Fitting a minibinder to a bacterial dipeptidylpeptidase IV N-terminal domain-containing protein

How does a small helical protein grip a surface that mixes greasy side chains, charged groups and loops rich in glycine and proline? Nonpolar patches need partners of matching shape, while polar atoms cut off from water need new hydrogen bonds. This is the problem posed by our target, a bacterial dipeptidylpeptidase IV N-terminal domain-containing protein.

Target sequence: MTLRTLVTCSLLFGLGCAGHPSVPAYDAFANSQRVTIRGYSGDAMEPFITRDGRYLLFNSSNDPSVNTNLHYAERIDDLTFQYQGEITGANSAALDAVATMDRAGNFYFISTRSYATTLSTVYRARFWNGTVSGVELVEGISERQPGRVTFDVEVSPDGSTLFLSDGTFRGGPVPASADLAIAERQETRFRRSERSGEIFHNINSAALEYAASISSNGLELFFTRIHNNKPAIYRATRSNVDAPFEPAARISAIDGFAEAPSLSPDERSLYYHKRESGRFVIARVTRR

Starting minibinder, 63 residues: MKRRRNKLSSIVFLGLHIYKKGGMEEEFKEYMKKKLGDISDDDLEKYIKNFDDFVNLYEYFFE

Structure prediction before any mutation:
């Protein structure tokens, strides 16, 4: 009786209690520090720490007087990277920005190179040691409506999910809307999830939400929201990958004009870009 | 006369790329006519002829 009761209670209460994925009990992020990219002197924006922790990927300024290109630097330590150059094979005469990568080396980025004819901006390739090959458009992402633009992308570490930032561009200096969505991998293709509205119900708003970063188990989301006319970085959690995210909180240790969070592989560091003295630099906060 | 474009957000510059290189110049023109009032098409075309004038127009009106 006692053993059967324990087994019954374990079955009724147990699968979530012992083996259920959860967000660790972290301290708050703190200690904002500037990152040094040795040998690079331009604007550095849209940082991404590769899943093996080896590289910092980033793009130059979107100022049309310069060519927005993808760059990489090799880690010396968490705050110091050695510049290695442009990412060979990725860049074009168009805007090329917002690099992300899964653990298997599947590389994704945003480019305007074909938007006029395809209404699409998300590209993929294979990444190895600062070079990409096999650059091709990711099909199934475009909403097929002029002015609807996917302008940011983050692939989950396991490669199963794209977190998309979708904007409505109507001629003004900022988009009329910006919201998060997801696409799920189906074999070699992606399909937009019909559950994006449900999953981001507490996140998407009349404000501009964009530039997601997702934890390895998919339960912790970081993103940019424009609040009081300047961007800031927010954190949200959810109980499981099928649940909506809970309402987000601003990361108070990140002050000023800040965008584009990127969680490190050990999930103890959050990299982002900030505006400082008229230029963009990479910075990082940490948590225990 | 010098540009100060390094202070604009990345999302503003993305919009400029989409309008100019993404085939949406007419949406941009319509927005600017609404914002500026009685600007002629000829005068507006001068501002969108190259990206420097495009960005300078945005900086002037969208601080």
């Amino acid at each position: 009786m006692t053993l059967r009761t324990l087994v019954t209670c374990s079955l009724l209460f147990g699968l979530g209690c012992a083996g259920h994925p959860s967000v660790p009990a972290y301290d708050a992020f703190a200690n904002s520090q500037r990152v040094t990219i040795r040998g690079y002197s331009g604007d550095a924006m849209e940082p991404f720490i590769t899943r093996d922790g080896r590289y910092l990927l980033f793009n130059s300024s979107n100022d049309p007087s310069v060519n927005t290109n993808l760059h990489y630097a090799e880690r010396i330590d968490d705050l110091t990277f050695q510049y290695q150059g442009e990412i060979t094979g990725a860049n074009s005469a168009a805007l090329d920005a917002v690099a992300t990568m899964d653990r298997a080396g599947n590389f994704y980025f945003i480019s305007t190179r074909s938007y006029a004819t395809t209404l699409s901006t998300v590209y993929r390739a294979r990444f190895w040691n600062g070079t990409v090959s096999g650059v091709e458009l990711v099909e199934g992402i475009s909403e097929r409506q002029p002015g609807r633009v996917t302008f940011d992308v983050e692939v989950s570490p396991d490669g199963s999910t794209l977190f998309l930032s979708d904007g409505t561009f109507r001629g003004g200096p900022v988009p009329a809307s910006a919201d998060l969505a997801i696409a799920e991998r189906q074999e070699t293709r992606f399909r937009r999830s019909e559950r994006s509205g449900e999953i981001f119900h507490n996140i998407n708003s009349a404000a501009l939400e964009y530039a997601a970063s997702i934890s390895s188990n998919g339960l912790e989301l970081f993103f940019t929201r424009i609040h009081n006319n300047k961007p800031a970085i927010y954190r949200a959690t959810r109980s499981n990958v099928d649940a909506p995210f809970e309402p987000a909180a601003r990361i108070s240790a990140i002050d000023g004009f800040a965008e584009a969070p990127s969680l490190s592989p050990d999930e103890r560091s959050l990299y982002y870009h900030k505006r400082e003295s008229g230029r963009f630099v990479i910075a990082r906060v940490t948590r225990r | 006369m010098k540009r100060r474009r390094n202070k604009l957000s990345s999302i503003v510059f993305l919009g400029l790329h989409i309008y100019k290189k993404g085939g949406m110049e007419e949406e941009f023109k319509e927005y600017m006519k609404k914002k500026l009032g009685d600007i002629s098409d000829d005068d507006l075309e001068k501002y969108i002829k190259n990206f420097d004038d495009f960005v300078n127009l945005y900086e002037y009106f969208f601080e």

All structures and effects on binding here are computed, and none has been tested by experiment. Each step mutates the working design, meaning the best binder so far, and is judged against it. Residues belong to the binder unless marked as the target's.

Step 1 makes E27S+Y31E in helix 2. E27 only grazes target R170 and G171, while Y31 lies against target G171, G172 and P173. Should this pair be avoided?

Result: Yes, predicted binding drops, and the starting design stays. The mutant cannot be placed reliably on the target. A plausible cause is that glutamate, charged and flexible, replaces a flat ring well suited to covering glycine and proline, although E27S may contribute.

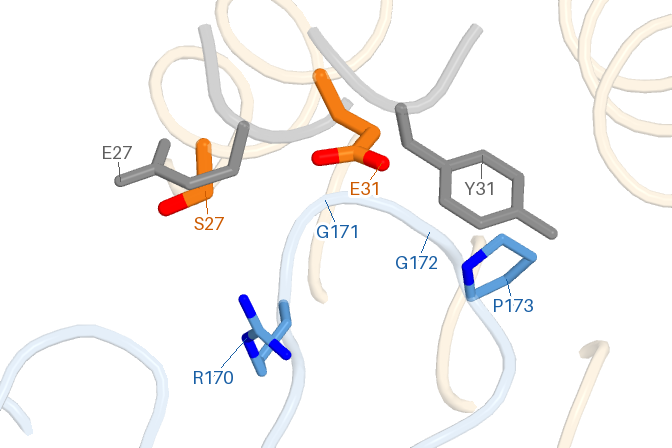
Y31E+E27S beside target R170, G171, G172 and P173, with old side chains gray, new ones orange and target residues blue. These views use one predicted model apiece and draw its polar contacts as dashes; only those that persist from model to model count as bonds in the text.

Step 2 makes G15F+F62K. G15, in helix 1, scarcely reaches target F169, and F62, in helix 4, rests on target P173. How would you describe the impact on binding?

Result: Negative, the prediction suggests, so neither mutation is kept. No dependable pose emerges. A ring may not fit where glycine sat, or lysine may be a poor partner for the nonpolar proline.

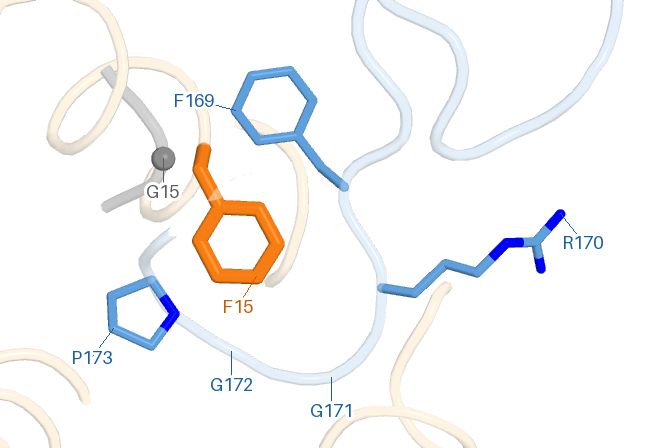
G15F beside the target stretch from F169 to P173.

Step 3 makes N6H+F13R. N6, in the opening loop, touches target G278 and hydrogen-bonds to its backbone. F13, in helix 1, covers target N62, D63 and P64. Verdict on the pair?

Result: Neutral, by prediction, and the working design stands. The mutant's placement is uncertain, so we cannot tell whether the new side chains replace the old contacts.

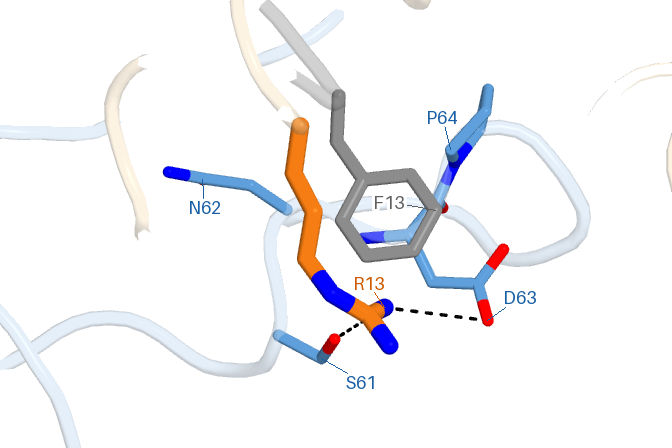
F13R beside target S61, N62, D63 and P64.

Step 4 makes M24F+D52E. M24, in the loop after helix 1, sits against target P146 and G147, and D52, in helix 4, just brushes target S65. Gain, loss or no change?

Result: A predicted loss, and the pair is dropped. There is no trustworthy pose to inspect. A rigid ring might fit less readily than flexible methionine, but the longer acid at position 52 cannot be ruled out.

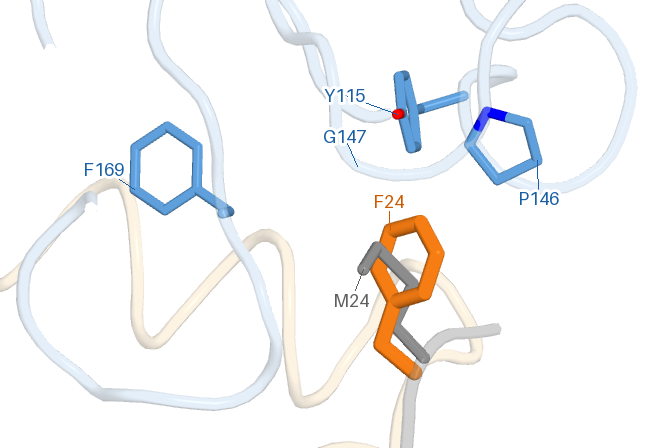
M24F beside target Y115, P146, G147 and F169.

Step 5 makes V12T+H17N in helix 1. V12 touches target P173. H17 hydrogen-bonds to the backbone of target N62 and lies against target P64 and L95. Should these mutations be avoided?

Result: No, they boost predicted binding, and both enter the working design. T12 still touches target P173 and adds a hydrogen bond to its backbone, while N17 keeps histidine's contacts. Elsewhere, K21 gains a hydrogen bond to the backbone of target P64, though I18 loses target Y115. Threonine offers a hydroxyl on a valine-like shape, which may explain the gain, but neither mutation is tested alone.

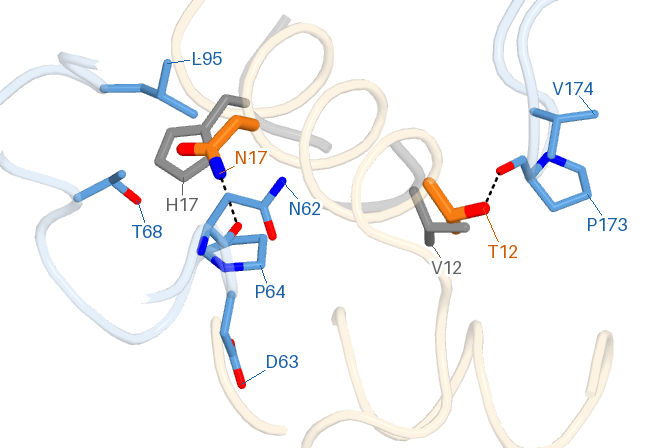
H17N+V12T with target N62, P64, L95 and P173.

Step 6 makes L14F+G15Y in helix 1. L14 contacts target F151, and G15 has only a glancing contact with target F169. How would you describe the impact?

Result: Most likely negative for predicted binding, so the working design is unchanged. The mutant has no reliable pose. As in step 2, a ring replaces G15, hinting that this position has little room, although both steps carry a second mutation.

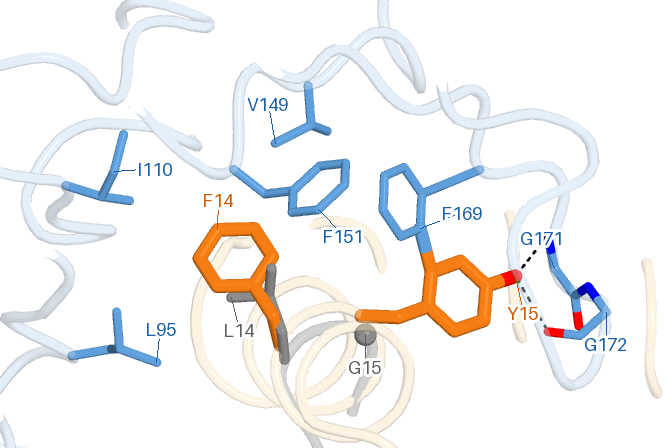
L14F+G15Y with target L95, I110, V149, F151 and F169.

Step 7 makes T12I+F13H+M24L. T12 hydrogen-bonds to the backbone of target P173, F13 covers target N62 through P64, and M24 touches target Y115, G147 and F169. Verdict on the trio?

Result: Detrimental in the model, and none is kept. I12 loses the hydrogen bond and moves to target V174, L24 no longer reaches target F169, and H13 keeps the same neighbors. Y19 gains a hydrogen bond to the backbone of target R170, apparently too little to compensate. The cost cannot be assigned to one mutation.

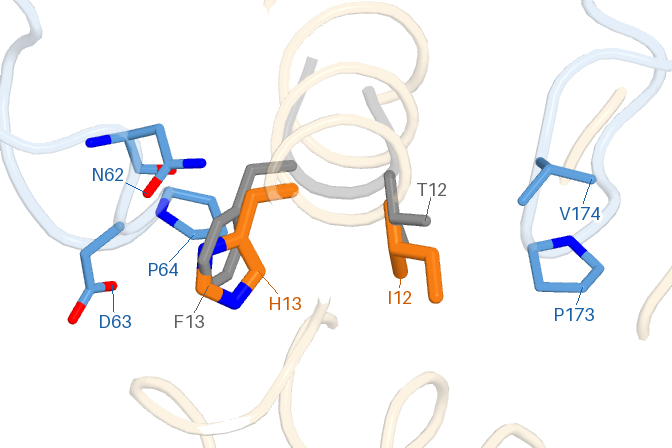
F13H+T12I with target N62, D63, P64, P173 and V174.

Step 8 makes I11V+L14I in helix 1. I11 nestles against target F151, P175 and Y210, and L14 also meets target F151. Gain, loss or no change?

Result: Essentially no change is predicted, so the pair is not adopted. V11 adds target F169 and I14 adds target L95, while polar contacts elsewhere come and go. This nonpolar patch seems to tolerate modest swaps among branched hydrocarbon side chains.

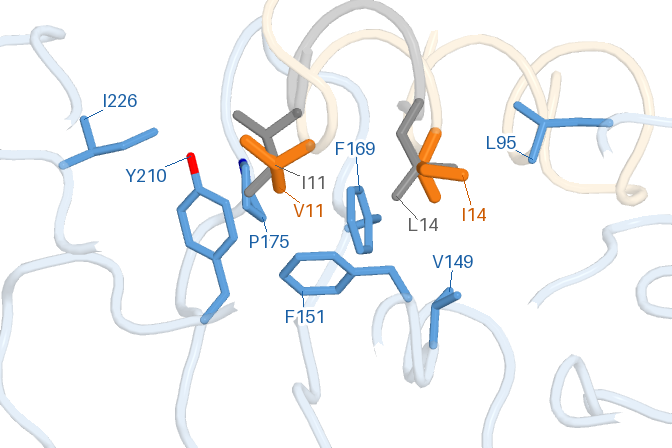
I11V+L14I with target L95, F151, F169, P175 and Y210.

Step 9 makes L14F+K21Q in helix 1. L14 leans on target F151, and K21 hydrogen-bonds to the backbone of target P64. Should this combination be avoided?

Result: No, modeled binding improves, and both mutations carry forward. F14 fills a pocket formed by target L95, I110, T112, V149, F151 and F169. Q21 touches target A94 and hydrogen-bonds to target T112 and the backbone of target L95. K7 also gains a salt bridge to target D43. Fuller packing and the new polar bonds may both help. Since L14F is accommodated here, G15Y becomes the likelier culprit in step 6.

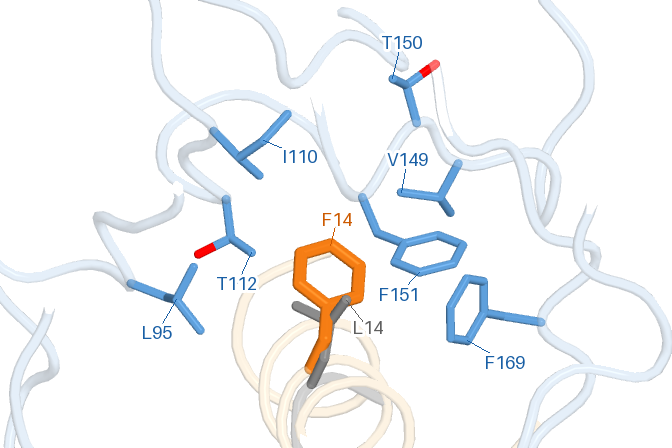
L14F among target L95, I110, T112, V149, F151 and F169.

Step 10 makes F14G+Y58F. F14 occupies the pocket just described. Y58, in helix 4, rests on target G172 and P173 and hydrogen-bonds to that glycine's backbone. How would you describe the effect on binding?

Result: Negative, most likely, going by the prediction, and the pair is discarded. G14 leaves the pocket vacant, F58 keeps its packing without the hydrogen bond, and K7 loses its salt bridge. Removing a buried ring is probably costly, though the missing hydroxyl may matter too.

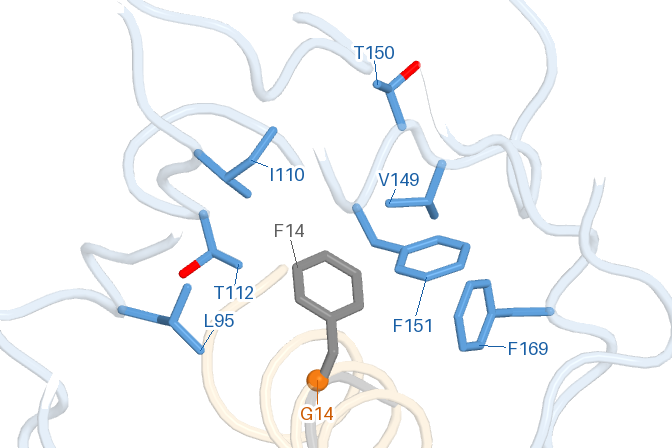
F14G among target L95, I110, T112, V149, F151 and F169.

Step 11 makes K7Y+G22L, both in loops. K7 pairs with target D43, touches target N62, R275 and G278 through F280, and hydrogen-bonds through its backbone to target R275. G22 skims target Y115 and A116. Verdict on these mutations?

Result: Detrimental to computed binding, so K7 and G22 stay. The binder shifts, with Y7 on target N229 and F257 and L22 on target Y115. S9 loses target F257, and I18 loses target T112 and F169. Tyrosine cannot supply lysine's charge, and added bulk at either position may displace the binder.

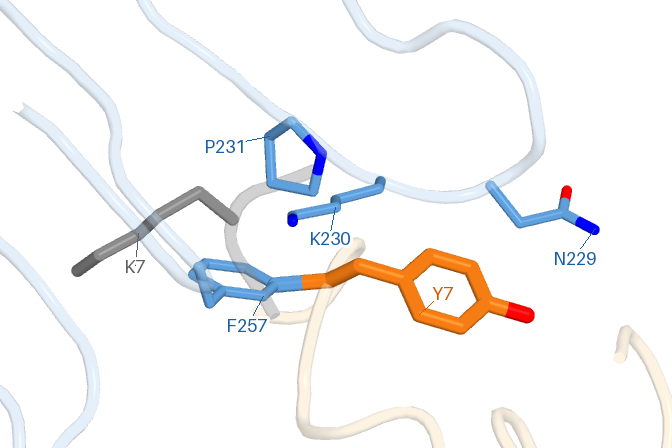
K7Y near target N229, K230, P231 and F257, with the old binder laid onto the new pose.

Step 12 makes I48F+F51I. I48, in helix 3, has no lasting contact with the target, and F51, in helix 4, lies on target P64 and S65. Gain, loss or no change?

Result: A predicted gain, and both join the working design. F48 still makes no stable target contact, and I51 touches the same two residues, so the contacts do not explain the improvement. Altered packing within the binder is one possibility.

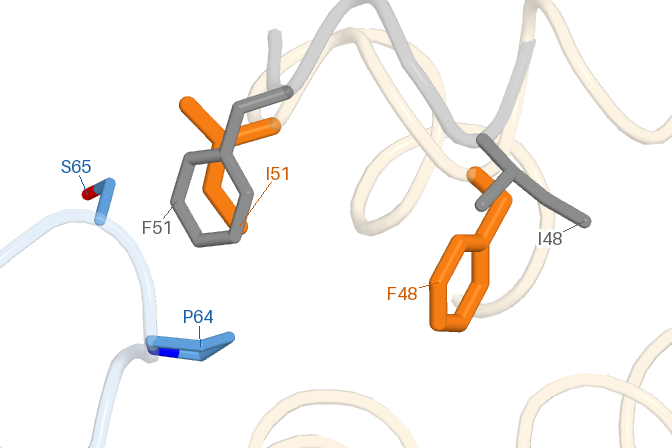
F51I+I48F with target P64 and S65.

Step 13 makes F13Y+I18L+F62L. F13 covers target N62 through P64. I18, further along helix 1, meets target T112, Y115, V149 and F169, and F62 touches target P173 and V174. Should this set be avoided?

Result: No, binding is expected to strengthen, and all three are kept. Y13 retains its neighbors, L18 gives up target T112, L62 gives up target V174, and E27 settles against target R170. These small changes offer no clear explanation, though the leucines may fit more comfortably.

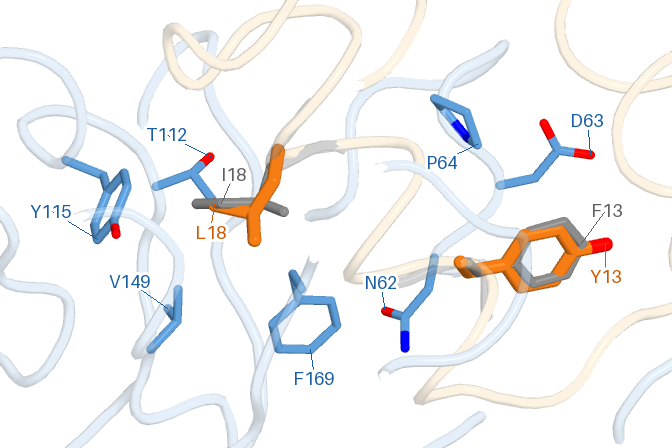
F13Y+I18L with target N62, D63, P64, Y115, V149 and F169.

Step 14 makes Y13L+I51F+N56D. Y13 spans target N62 through P64, I51 touches target P64 and S65, and N56, in helix 4, has no persistent target contact. How would you describe their impact?

Result: Negative, according to the model, and the working design stands. L13 keeps target N62 but trades target D63 and P64 for target F280. The contacts at positions 51 and 56 are unchanged. The cost could come from that trade, from partly reversing step 12, or from the added charge.

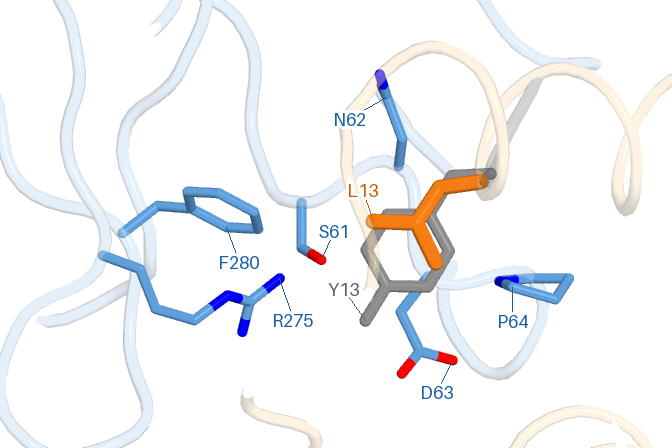
Y13L with target N62, D63, P64, R275 and F280.

Step 15 makes N6E+Y13N+M24V. N6 now has no regular partner on the target, Y13 lies along target N62 through P64, and M24 meets target Y115, G147 and F169. Verdict on this set?

Result: Strongly detrimental to predicted binding, and none is kept. E6 forms a salt bridge with target R275. N13 hydrogen-bonds to target N62 but leaves target D63 and P64, and V24 hardly reaches the target. Lost packing plausibly outweighs the new polar bonds, which must compete with water.

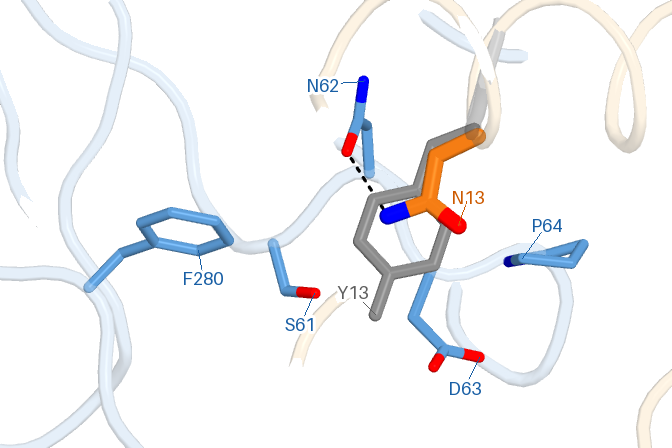
Y13N with target S61, N62, D63, P64 and F280.

Step 16 makes T12V+Y13G. T12 touches target P173 and hydrogen-bonds to its backbone, and Y13 rests on target N62 through P64. Gain, loss or no change?

Result: No appreciable change is predicted, and the working design stays. V12 keeps the packing without the hydrogen bond, and G13 only grazes target N62. The backbones of L8 and S9 gain hydrogen bonds to target N62, which may compensate. Neither the hydroxyl at 12 nor the ring at 13 appears indispensable, so ring loss alone is unlikely to explain step 15.

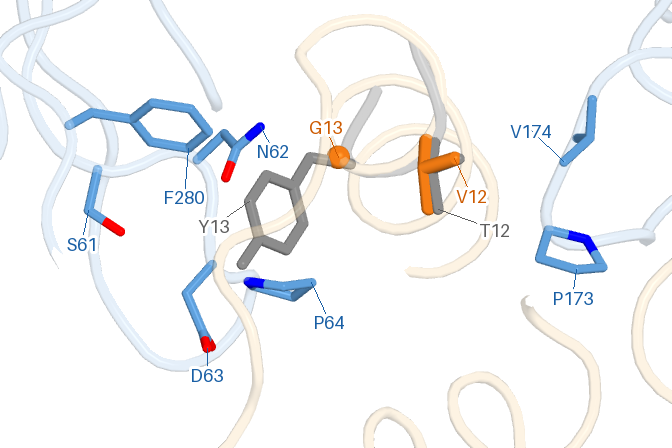
Y13G+T12V with target N62, D63, P64, P173 and V174.

The best design overall comes from step 13. It carries V12T+F13Y+L14F+H17N+I18L+K21Q+I48F+F51I+F62L, has a confidently modeled interface, and is predicted to bind far better than the start.

Final sequence: MKRRRNKLSSITYFGLNLYKQGGMEEEFKEYMKKKLGDISDDDLEKYFKNIDDFVNLYEYFLE

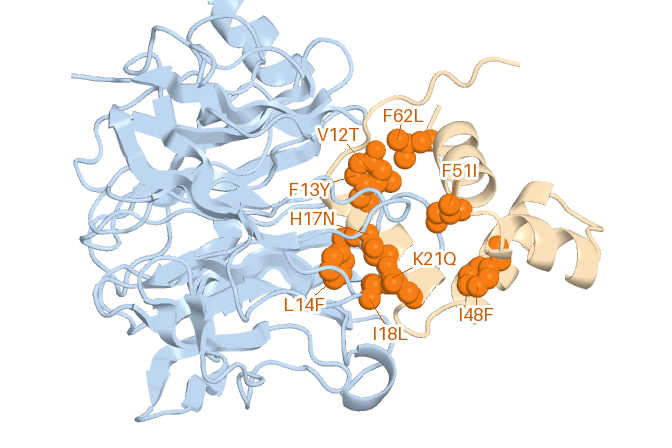
The final complex, with the target pale blue, the binder pale orange and side chains that differ from the start as orange spheres.

What does this target want from a binder? The predictions favor a nonpolar face on helix 1, with a branched side chain at 11, phenylalanine at 14 in the pocket between target L95 and F151, and leucine at 18 against target Y115, V149 and F169. Beside that face, the small polar T12 and N17 hydrogen-bond to target backbone. Q21 accompanies a gain, but its contacts do not persist in the final model.

Around this core, the favored design has a positive K7 near target D43, a long, flexible M24, and tyrosines at 19, 31 and 58 along the target's G171 to P173 loop. Aliphatic I51 and L62 cover target P64 and P173, respectively. Position 13 accepts tyrosine but follows no simple rule.

The predictions argue against rings at 15, emptying the pocket at 14, an acid at 31, and replacing K7 or M24. Each warning comes from mutations made in combination, so it is a guide to what to try rather than proof about a single residue.